Designing a minibinder against DinB

How does a small protein cover a surface that is both greasy and polar? The target is the damage-inducible protein DinB from Bacteroidota, possibly a single domain of it, and its site mixes aromatic rings with histidines, serines and a lysine. Burying a ring can be favorable, but burying a polar group costs energy unless a new partner replaces the water it loses. All structures here are computer models of the target with its binder, and every outcome is predicted from them, not measured.

The target sequence is: MNLKTLIIHTVQYNHWVINKYIDWLSTKSDEQLNQEVISSFPTILKTLHHIWQTQEYWWSYISENNDFDFAATSAITDKEEIFNAIRNNSQKLMNYVESLSEEGLTKNVKIESQWFQCDFSKYEYIQHIVLHGTYHRGQIVTMGRNIGITDAPMTDYNFWNIYKDAEVANTN

The 64-residue starting binder is: GRYLLSQEEMVELAREMLEAMKEEAEESGSSSDISSWLSYFTEDNLPDMAPDIIFMYAMNNSNR

Structure prediction before any mutation:
Amino acid sequence: MNLKTLIIHTVQYNHWVINKYIDWLSTKSDEQLNQEVISSFPTILKTLHHIWQTQEYWWSYISENNDFDFAATSAITDKEEIFNAIRNNSQKLMNYVESLSEEGLTKNVKIESQWFQCDFSKYEYIQHIVLHGTYHRGQIVTMGRNIGITDAPMTDYNFWNIYKDAEVANTN
Amino acid sequence: GRYLLSQEEMVELAREMLEAMKEEAEESGSSSDISSWLSYFTEDNLPDMAPDIIFMYAMNNSNR
Repeated sequence: MNLKTLIIHTVQYNHWVINKYIDWLSTKSDEQLNQEVISSFPTILKTLHHIWQTQEYWWSYISENNDFDFAATSAITDKEEIFNAIRNNSQKLMNYVESLSEEGLTKNVKIESQWFQCDFSKYEYIQHIVLHGTYHRGQIVTMGRNIGITDAPMTDYNFWNIYKDAEVANTN
Repeated sequence: GRYLLSQEEMVELAREMLEAMKEEAEESGSSSDISSWLSYFTEDNLPDMAPDIIFMYAMNNSNR
């Protein structure tokens, strides 16, 4: 196994889990998605919005497009727009990673500011996106339980790994 | 870089950055977009959110 295979699996899982969450959350009422619960963000929808906005932020560095727009992304509040946006971003990330060589994944991306300097391989920023999203998705499950939502999807990474292999076997 | 900040120092830096963004939004008169994002951040969630705030602030200010 090599670095590219590991990162491909990571972004494939990220896209899959995001779709599972969107499918699940699309079954909930607007009242439920906007109900205030004590957490890092006050509602499930705002938590999902934060996951997406953060993915766009780091995507701008990973893609080297430098196109992140804080005001424009902050202005998006409609749930269907948020659902589509995070699904599209995770798809872009997955497609991009699949197109990169192992050398491309190890290329450093330097971020300089008055406050700090980051100079990491591209795959480190990709891993951050997935780990950060996982952290906040855990919060969404807990927020849901606090307001009576108990049907969160099964999103364990190893179950994804098993399902991925089972799906391939079934198509043979 | 300054990756040796304590958690409390990172929270204080994030708070300072939020205050700077609030002042900029008030001065520019561009309140709707910025006010929506700034409303996500309270004293209760600053410890969890400080790294996110710091990186996003730096990104927004590096691209000006």

This design has no reliable modelled position on the target. It is the first running best, and each mutant is built from and compared with the running best of the moment.

1. What happens when the binder takes G to N at position 1, Y to Q at position 3, D to V at position 48 and M to K at position 56? The first two lie in a loop and the others in helix 3, and none has known contacts. The set is expected to reduce affinity and is dropped. The mutant also lacks a dependable placement, so there are no contacts to explain the loss.

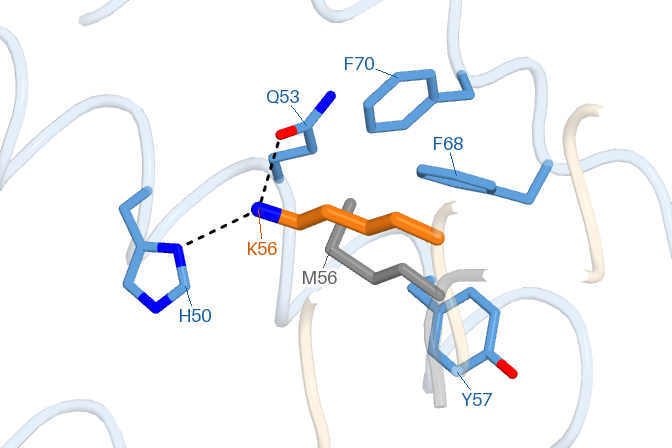
M to K at binder position 56 near target H50, Q53, Y57, F68 and F70, with the old side chain gray, the new one orange and target residues blue. Only one of the repeated predictions is pictured each time, with dashes for its possible hydrogen bonds; the description keeps to bonds found in a majority of the models.

2. How does the binder fare with D to Q at position 33 in helix 2, plus D to Y at position 48, D to G at position 52 and I to Y at position 54 in helix 3? Again, no contacts can be assigned to the old residues. This mutant is predicted to destabilize the complex, and the starting design stays. Three negative charges vanish and a helix gains a flexible glycine, but without a credible model of the interface the cause remains open.

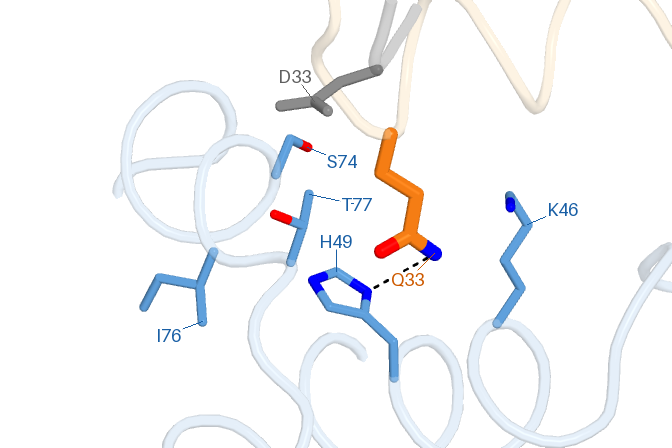
D to Q at binder position 33, with the old binder overlaid on the new pose, near target K46, H49, S74, I76 and T77.

3. What about D to A at position 33 and Y to D at position 40 in helix 2, with M to A at position 49 and F to T at position 55 in helix 3? These old residues likewise have no established partners. The combination is expected to enhance affinity, and all four swaps enter the running best. The binder now takes a definite position: its A33 rests on target S74 and A75, its A49 meets target S40, and its T55 grazes target Y57 and W58. Binder D40 lies against target P42 and K46, forming a salt bridge with the lysine. Less bulk and a matched charge may let the helices settle, though no single swap can claim the gain.

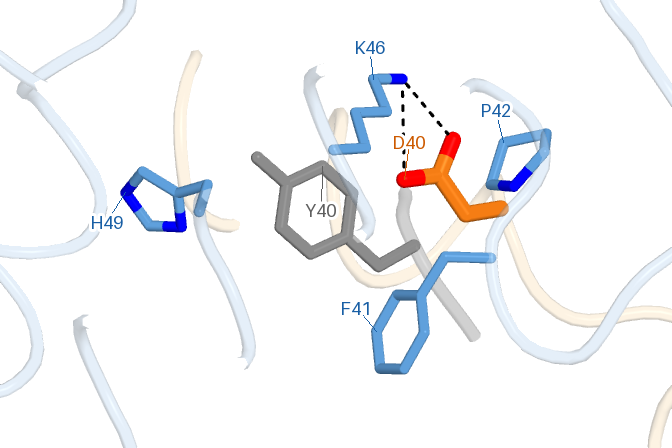
Y to D at binder position 40, beside target F41, P42, K46 and H49.

4. What does D to L at position 52 do? This helix 3 aspartate sits against target F41 and H50 and hydrogen-bonds to target H50, H132 and H136. The swap is predicted to destabilize the complex severely and is discarded. No reliable placement survives. Leucine is close to aspartate in shape but its side chain cannot hydrogen-bond, so it probably leaves three histidines without their partner.

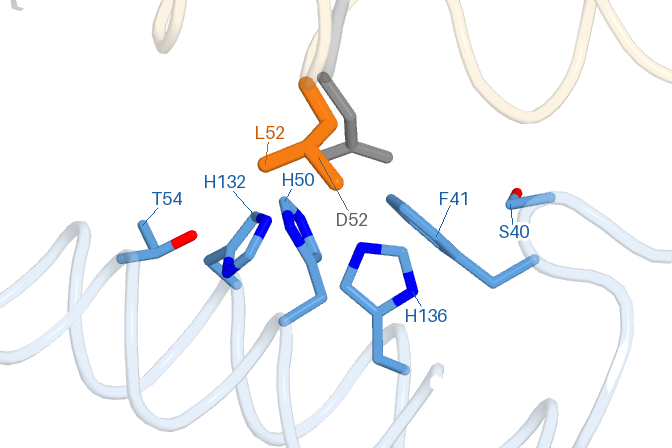
D to L at binder position 52, overlaid on the earlier design's pose, with target S40, F41, H50, T54, H132 and H136.

5. Does M to I at position 56 matter? The methionine, in helix 3, nestles against target F41, H50 and F70. Predicted affinity is essentially unchanged, and the running best keeps methionine. Isoleucine reaches the same three residues, suggesting that this patch accepts either a flexible or a branched hydrophobic side chain.

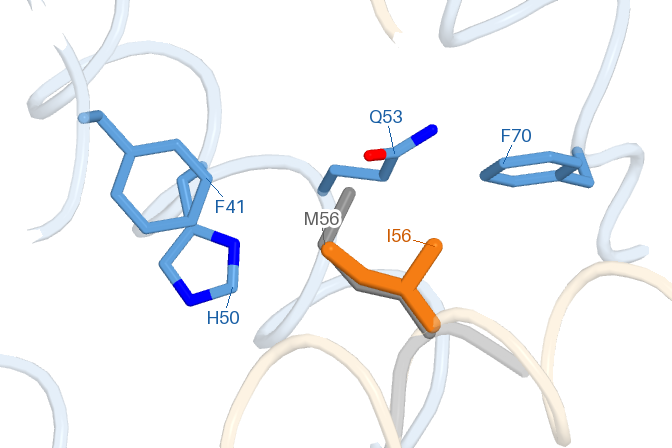
M to I at binder position 56, among target F41, H50, Q53 and F70.

6. What if M to I at position 56 comes with E to I at position 24, I to V at position 34 and N to F at position 60? Binder E24 in helix 1 has no lasting target contact, I34 in helix 2 touches target A71, and N60 in helix 3 shares target F70 with M56. A large reduction in affinity is expected, so none is kept. The model can no longer place the binder with confidence. Since isoleucine at 56 is tolerated alone, the other swaps or their combination are likelier causes. A ring at 60 might crowd target F70, for example.

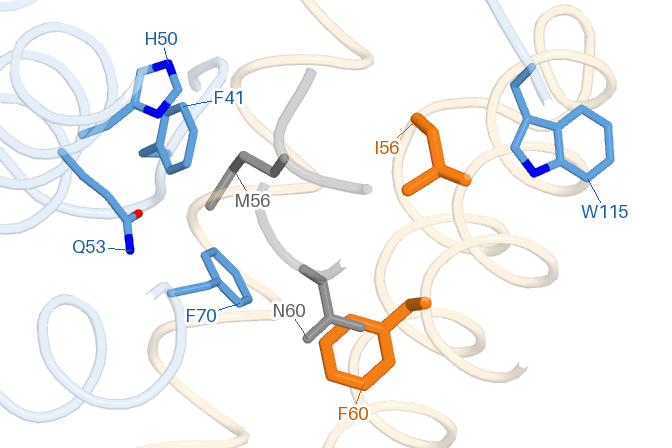
M to I at binder position 56 and N to F at position 60, overlaid on the earlier design's pose, with target F41, H50, Q53, F70 and W115.

7. What follows from A to S at position 49, I to K at position 54, Y to W at position 57 and R to M at position 64? In helix 3, binder A49 touches target S40, binder I54 leans on target F116, and binder Y57 both contacts and hydrogen-bonds to target W115. Binder R64, in the tail, has no regular partner. Together the swaps are predicted to destabilize the complex greatly, and they are set aside. The binder's placement becomes uncertain. A charge beside target F116 or a larger ring against target W115 could be responsible, but this mutant cannot separate the four effects.

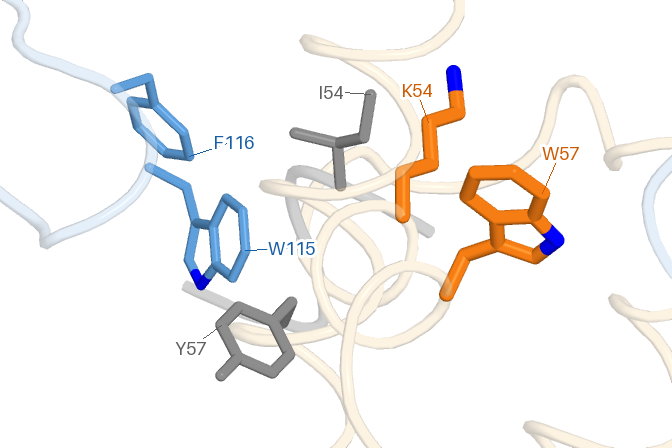
Y to W at binder position 57 and I to K at position 54, overlaid on the earlier design's pose, near target W115 and F116.

8. What is the effect of A to M at position 49, which restores the starting residue? The alanine in helix 3 lies against target S40. This swap is expected to reduce affinity, so alanine stays. Methionine reaches target F41 as well as S40, but its neighbors pay. Binder N45 loses its hydrogen bond to the backbone of target S39, and binder D48 trades its packing and backbone hydrogen bond with target S40 for a different hydrogen bond to that serine. The longer side chain probably disturbs a close fit against this target loop.

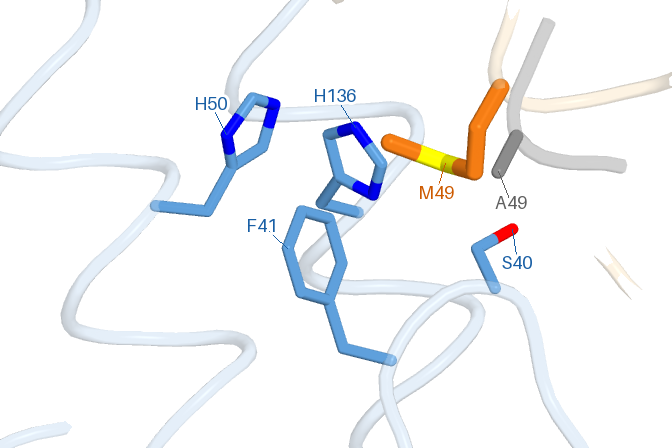
A to M at binder position 49, with target S40, F41, H50 and H136.

9. How does D to S at position 52 compare? The aspartate touches target F41 and bonds to the three target histidines. The model predicts a destabilized complex, and aspartate is retained. Serine keeps the contact with target F41 and the hydrogen bond to target H50, but loses the bonds to H132 and H136. Its milder penalty, compared with leucine's, suggests that one short hydroxyl replaces only part of what the carboxylate does.

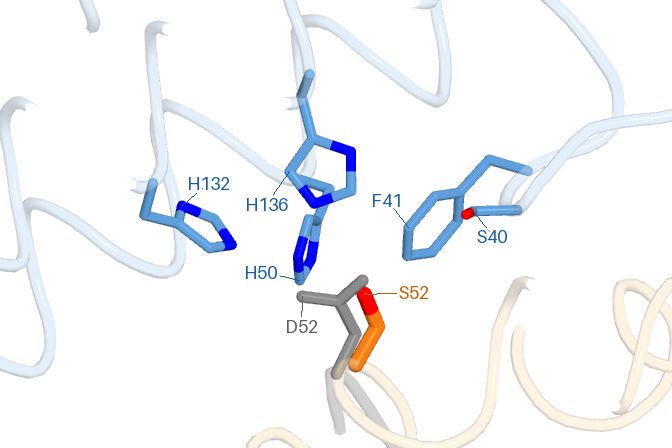
D to S at binder position 52, with target S40, F41, H50, H132 and H136.

10. What comes of E to L at position 16? This helix 1 glutamate makes no consistent contact with the target. Expected affinity stays about level, and the swap is not adopted. Leucine finds no steady partner either, which likely explains why losing the charge matters so little.

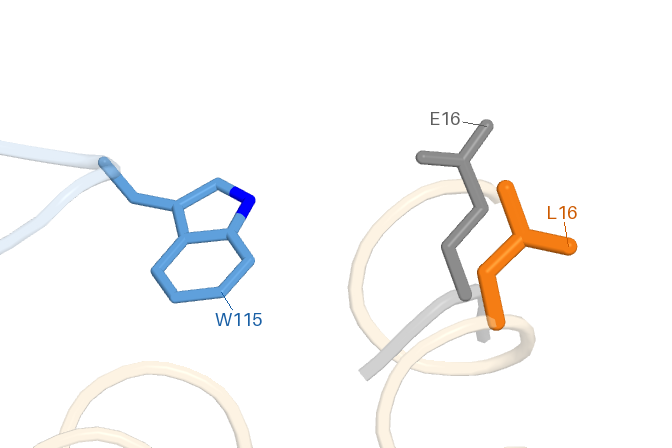
E to L at binder position 16, shown with target W115.

11. How does the complex respond to A to D at position 49? The alanine's one partner is target S40. The swap is expected to reduce affinity sharply and is left behind. The mutant has no trustworthy placement. Aspartate brings both bulk and a charge that is costly to bury, and together with the methionine result this points to a tight spot suited to a small, uncharged residue.

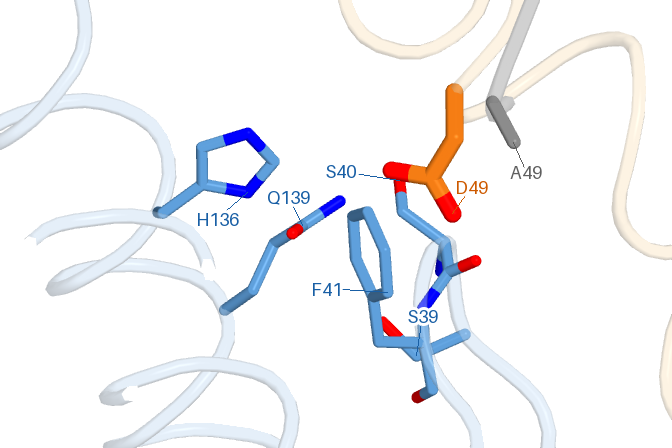
A to D at binder position 49, overlaid on the earlier design's pose, with target S39, S40, F41, H136 and Q139.

12. What does S to K at position 62 bring? The serine, in the loop after helix 3, only brushes target Y57, Y61 and F68. Lysine is predicted to stabilize the complex and joins the running best. It lies against all three rings and hydrogen-bonds to target N66, while binder N45 gains a hydrogen bond to the backbone of target S40. Lysine's build probably suits this spot, with a long hydrocarbon stem for the rings and an amino tip for the asparagine.

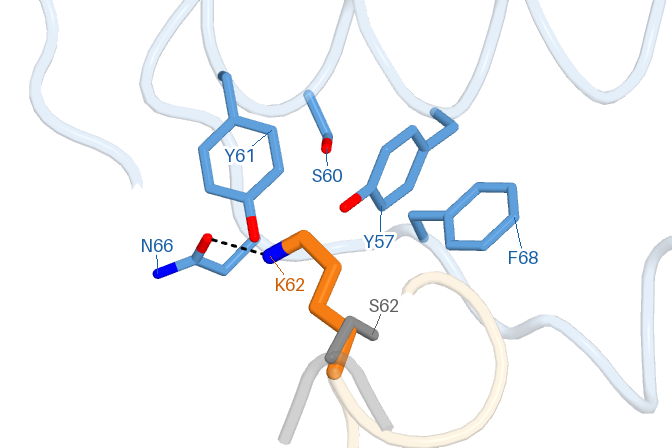
S to K at binder position 62, among target Y57, S60, Y61, N66 and F68.

13. What changes with D to S at position 48? This helix 3 aspartate rests on target S40 and hydrogen-bonds to it through its own backbone. Affinity is expected to fall, so the running best stands. Serine makes a hydrogen bond to target S40, but the packing and the backbone bond are gone. The exact fit against this loop seems to count for more than simply having a hydrogen bond.

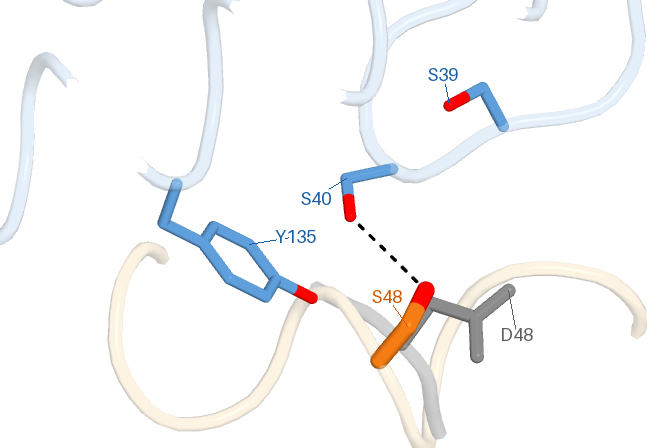
D to S at binder position 48, near target S39, S40 and Y135.

14. Where do M to F at position 17, A to L at position 33, F to W at position 41 and K to P at position 62 lead? Binder M17 in helix 1 touches target W115, binder A33 touches target A75, and the binder's loop residue F41 meets the target's own F41. Binder K62 spans target Y57, Y61 and F68 and bonds to N66. The predicted destabilization is large, and all four are dropped. No dependable placement remains. Three side chains grow at existing contacts, and proline can supply neither lysine's reach nor its hydrogen bond, so several causes are plausible.

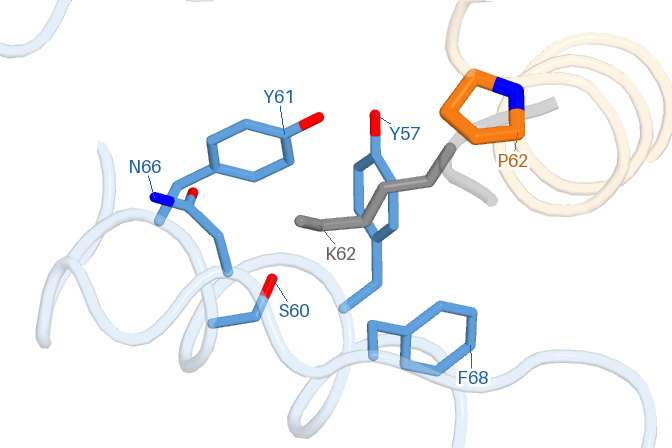
K to P at binder position 62, overlaid on the earlier design's pose, with target Y57, S60, Y61, N66 and F68.

15. What results from Y to N at position 57? In the running best, this helix 3 tyrosine lies against target W115. The swap is predicted to destabilize the complex, and tyrosine remains. Asparagine hardly reaches the tryptophan. Elsewhere, binder M59 loses target Q53 and binder K62 loses target F68, although binder I34 gains target F70 and binder N63 bonds to the backbone of target F68. Those gains apparently do not repay the losses, which include a broad contact between rings.

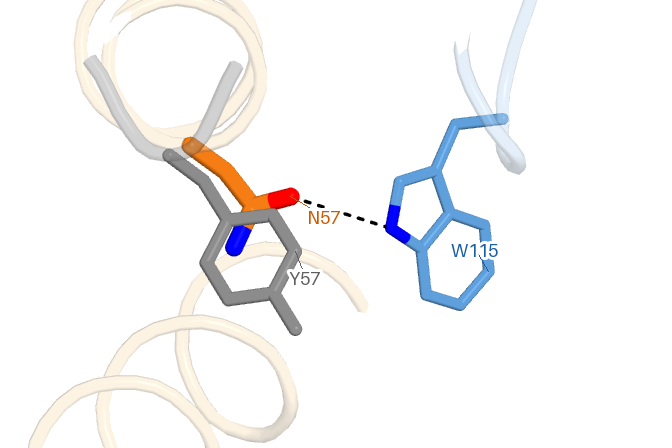
Y to N at binder position 57, beside target W115.

16. How does T to F at position 55, another return to a starting residue, play out? The threonine in helix 3 now sits against target Y57. Phenylalanine is expected to reduce affinity and is not carried forward. It contacts target W58 and F116 instead, and binder I34, M56 and A58 pick up target F70, Q53 and W115, respectively. However, binder M56 loses target F41 and H50, and binder M59 loses target Q53. The large ring probably shifts helix 3 from a more favorable seat.

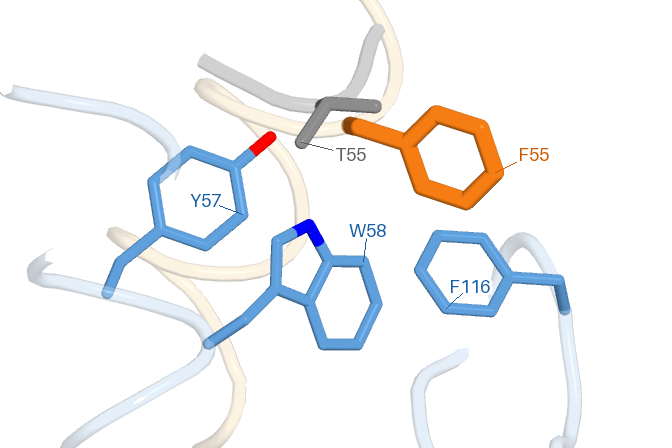
T to F at binder position 55, with target Y57, W58 and F116.

17. What happens with W to Q at position 37? The tryptophan, in helix 2, leans on target F70. The swap is expected to enhance affinity, and this mutant becomes the running best. Glutamine hydrogen-bonds to target Q53 and S74. Binder I34 now reaches target F70 and binder N63 bonds to the backbone of target F68, while binder M56 loses target H50. The amide likely satisfies two polar groups while a neighbor takes over the hydrophobic contact.

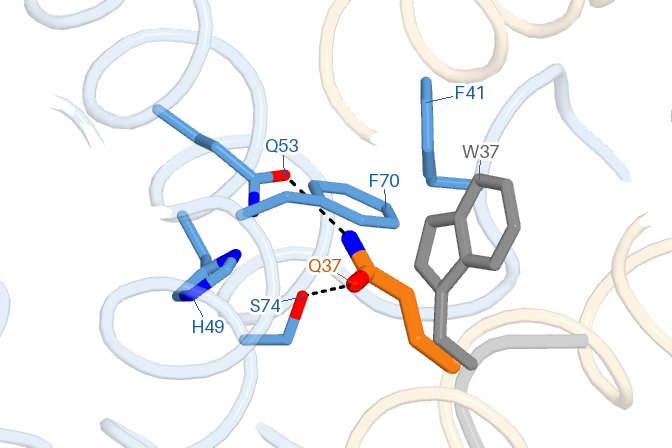
W to Q at binder position 37, among target F41, H49, Q53, F70 and S74.

That mutant is the best design overall, carrying A33, Q37, D40, A49, T55 and K62. It has a confidently modelled interface and is predicted to form a far more stable complex than the starting design.

Its sequence is: GRYLLSQEEMVELAREMLEAMKEEAEESGSSSAISSQLSDFTEDNLPDAAPDIITMYAMNNKNR

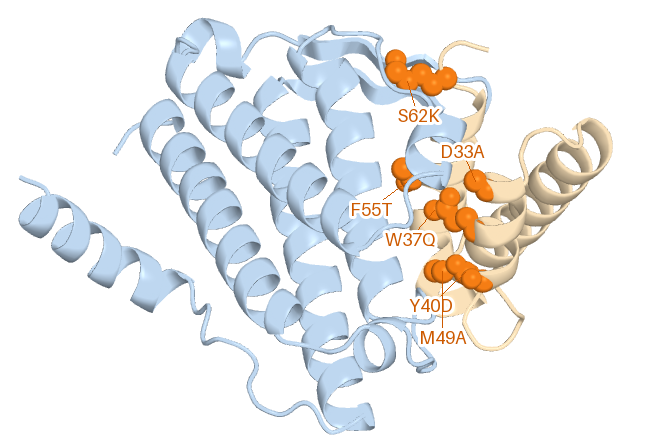
The final complex, with the target pale blue, the binder pale orange and side chains that differ from the start as orange spheres.

What does this target want from a binder? The predictions favor an aspartate at binder position 52, facing target H50, H132 and H136. They favor a glutamine at 37 for target Q53 and S74, and a lysine at 62 to cross target Y57, Y61 and F68 and reach N66. Against the target loop at S39 and S40, they prefer aspartate at 48 and a small alanine at 49. Binder A33 and the salt bridge from binder D40 to target K46 also belong to the modelled interface, though neither is tested alone.

For the target's rings, the predictions favor tyrosine at binder position 57 against W115, methionine or isoleucine at 56 against F41 and F70, and a compact threonine at 55 against Y57. Binder L13, M17, I34, F41, A58 and M59 supply further hydrophobic contacts. The models argue against losing the carboxylate at 52, adding bulk or charge at 49, placing a large ring at 37 or 55, and shortening 48 or 57. Even on this aromatic surface, they favor extra bulk only where it leaves the neighboring contacts in place.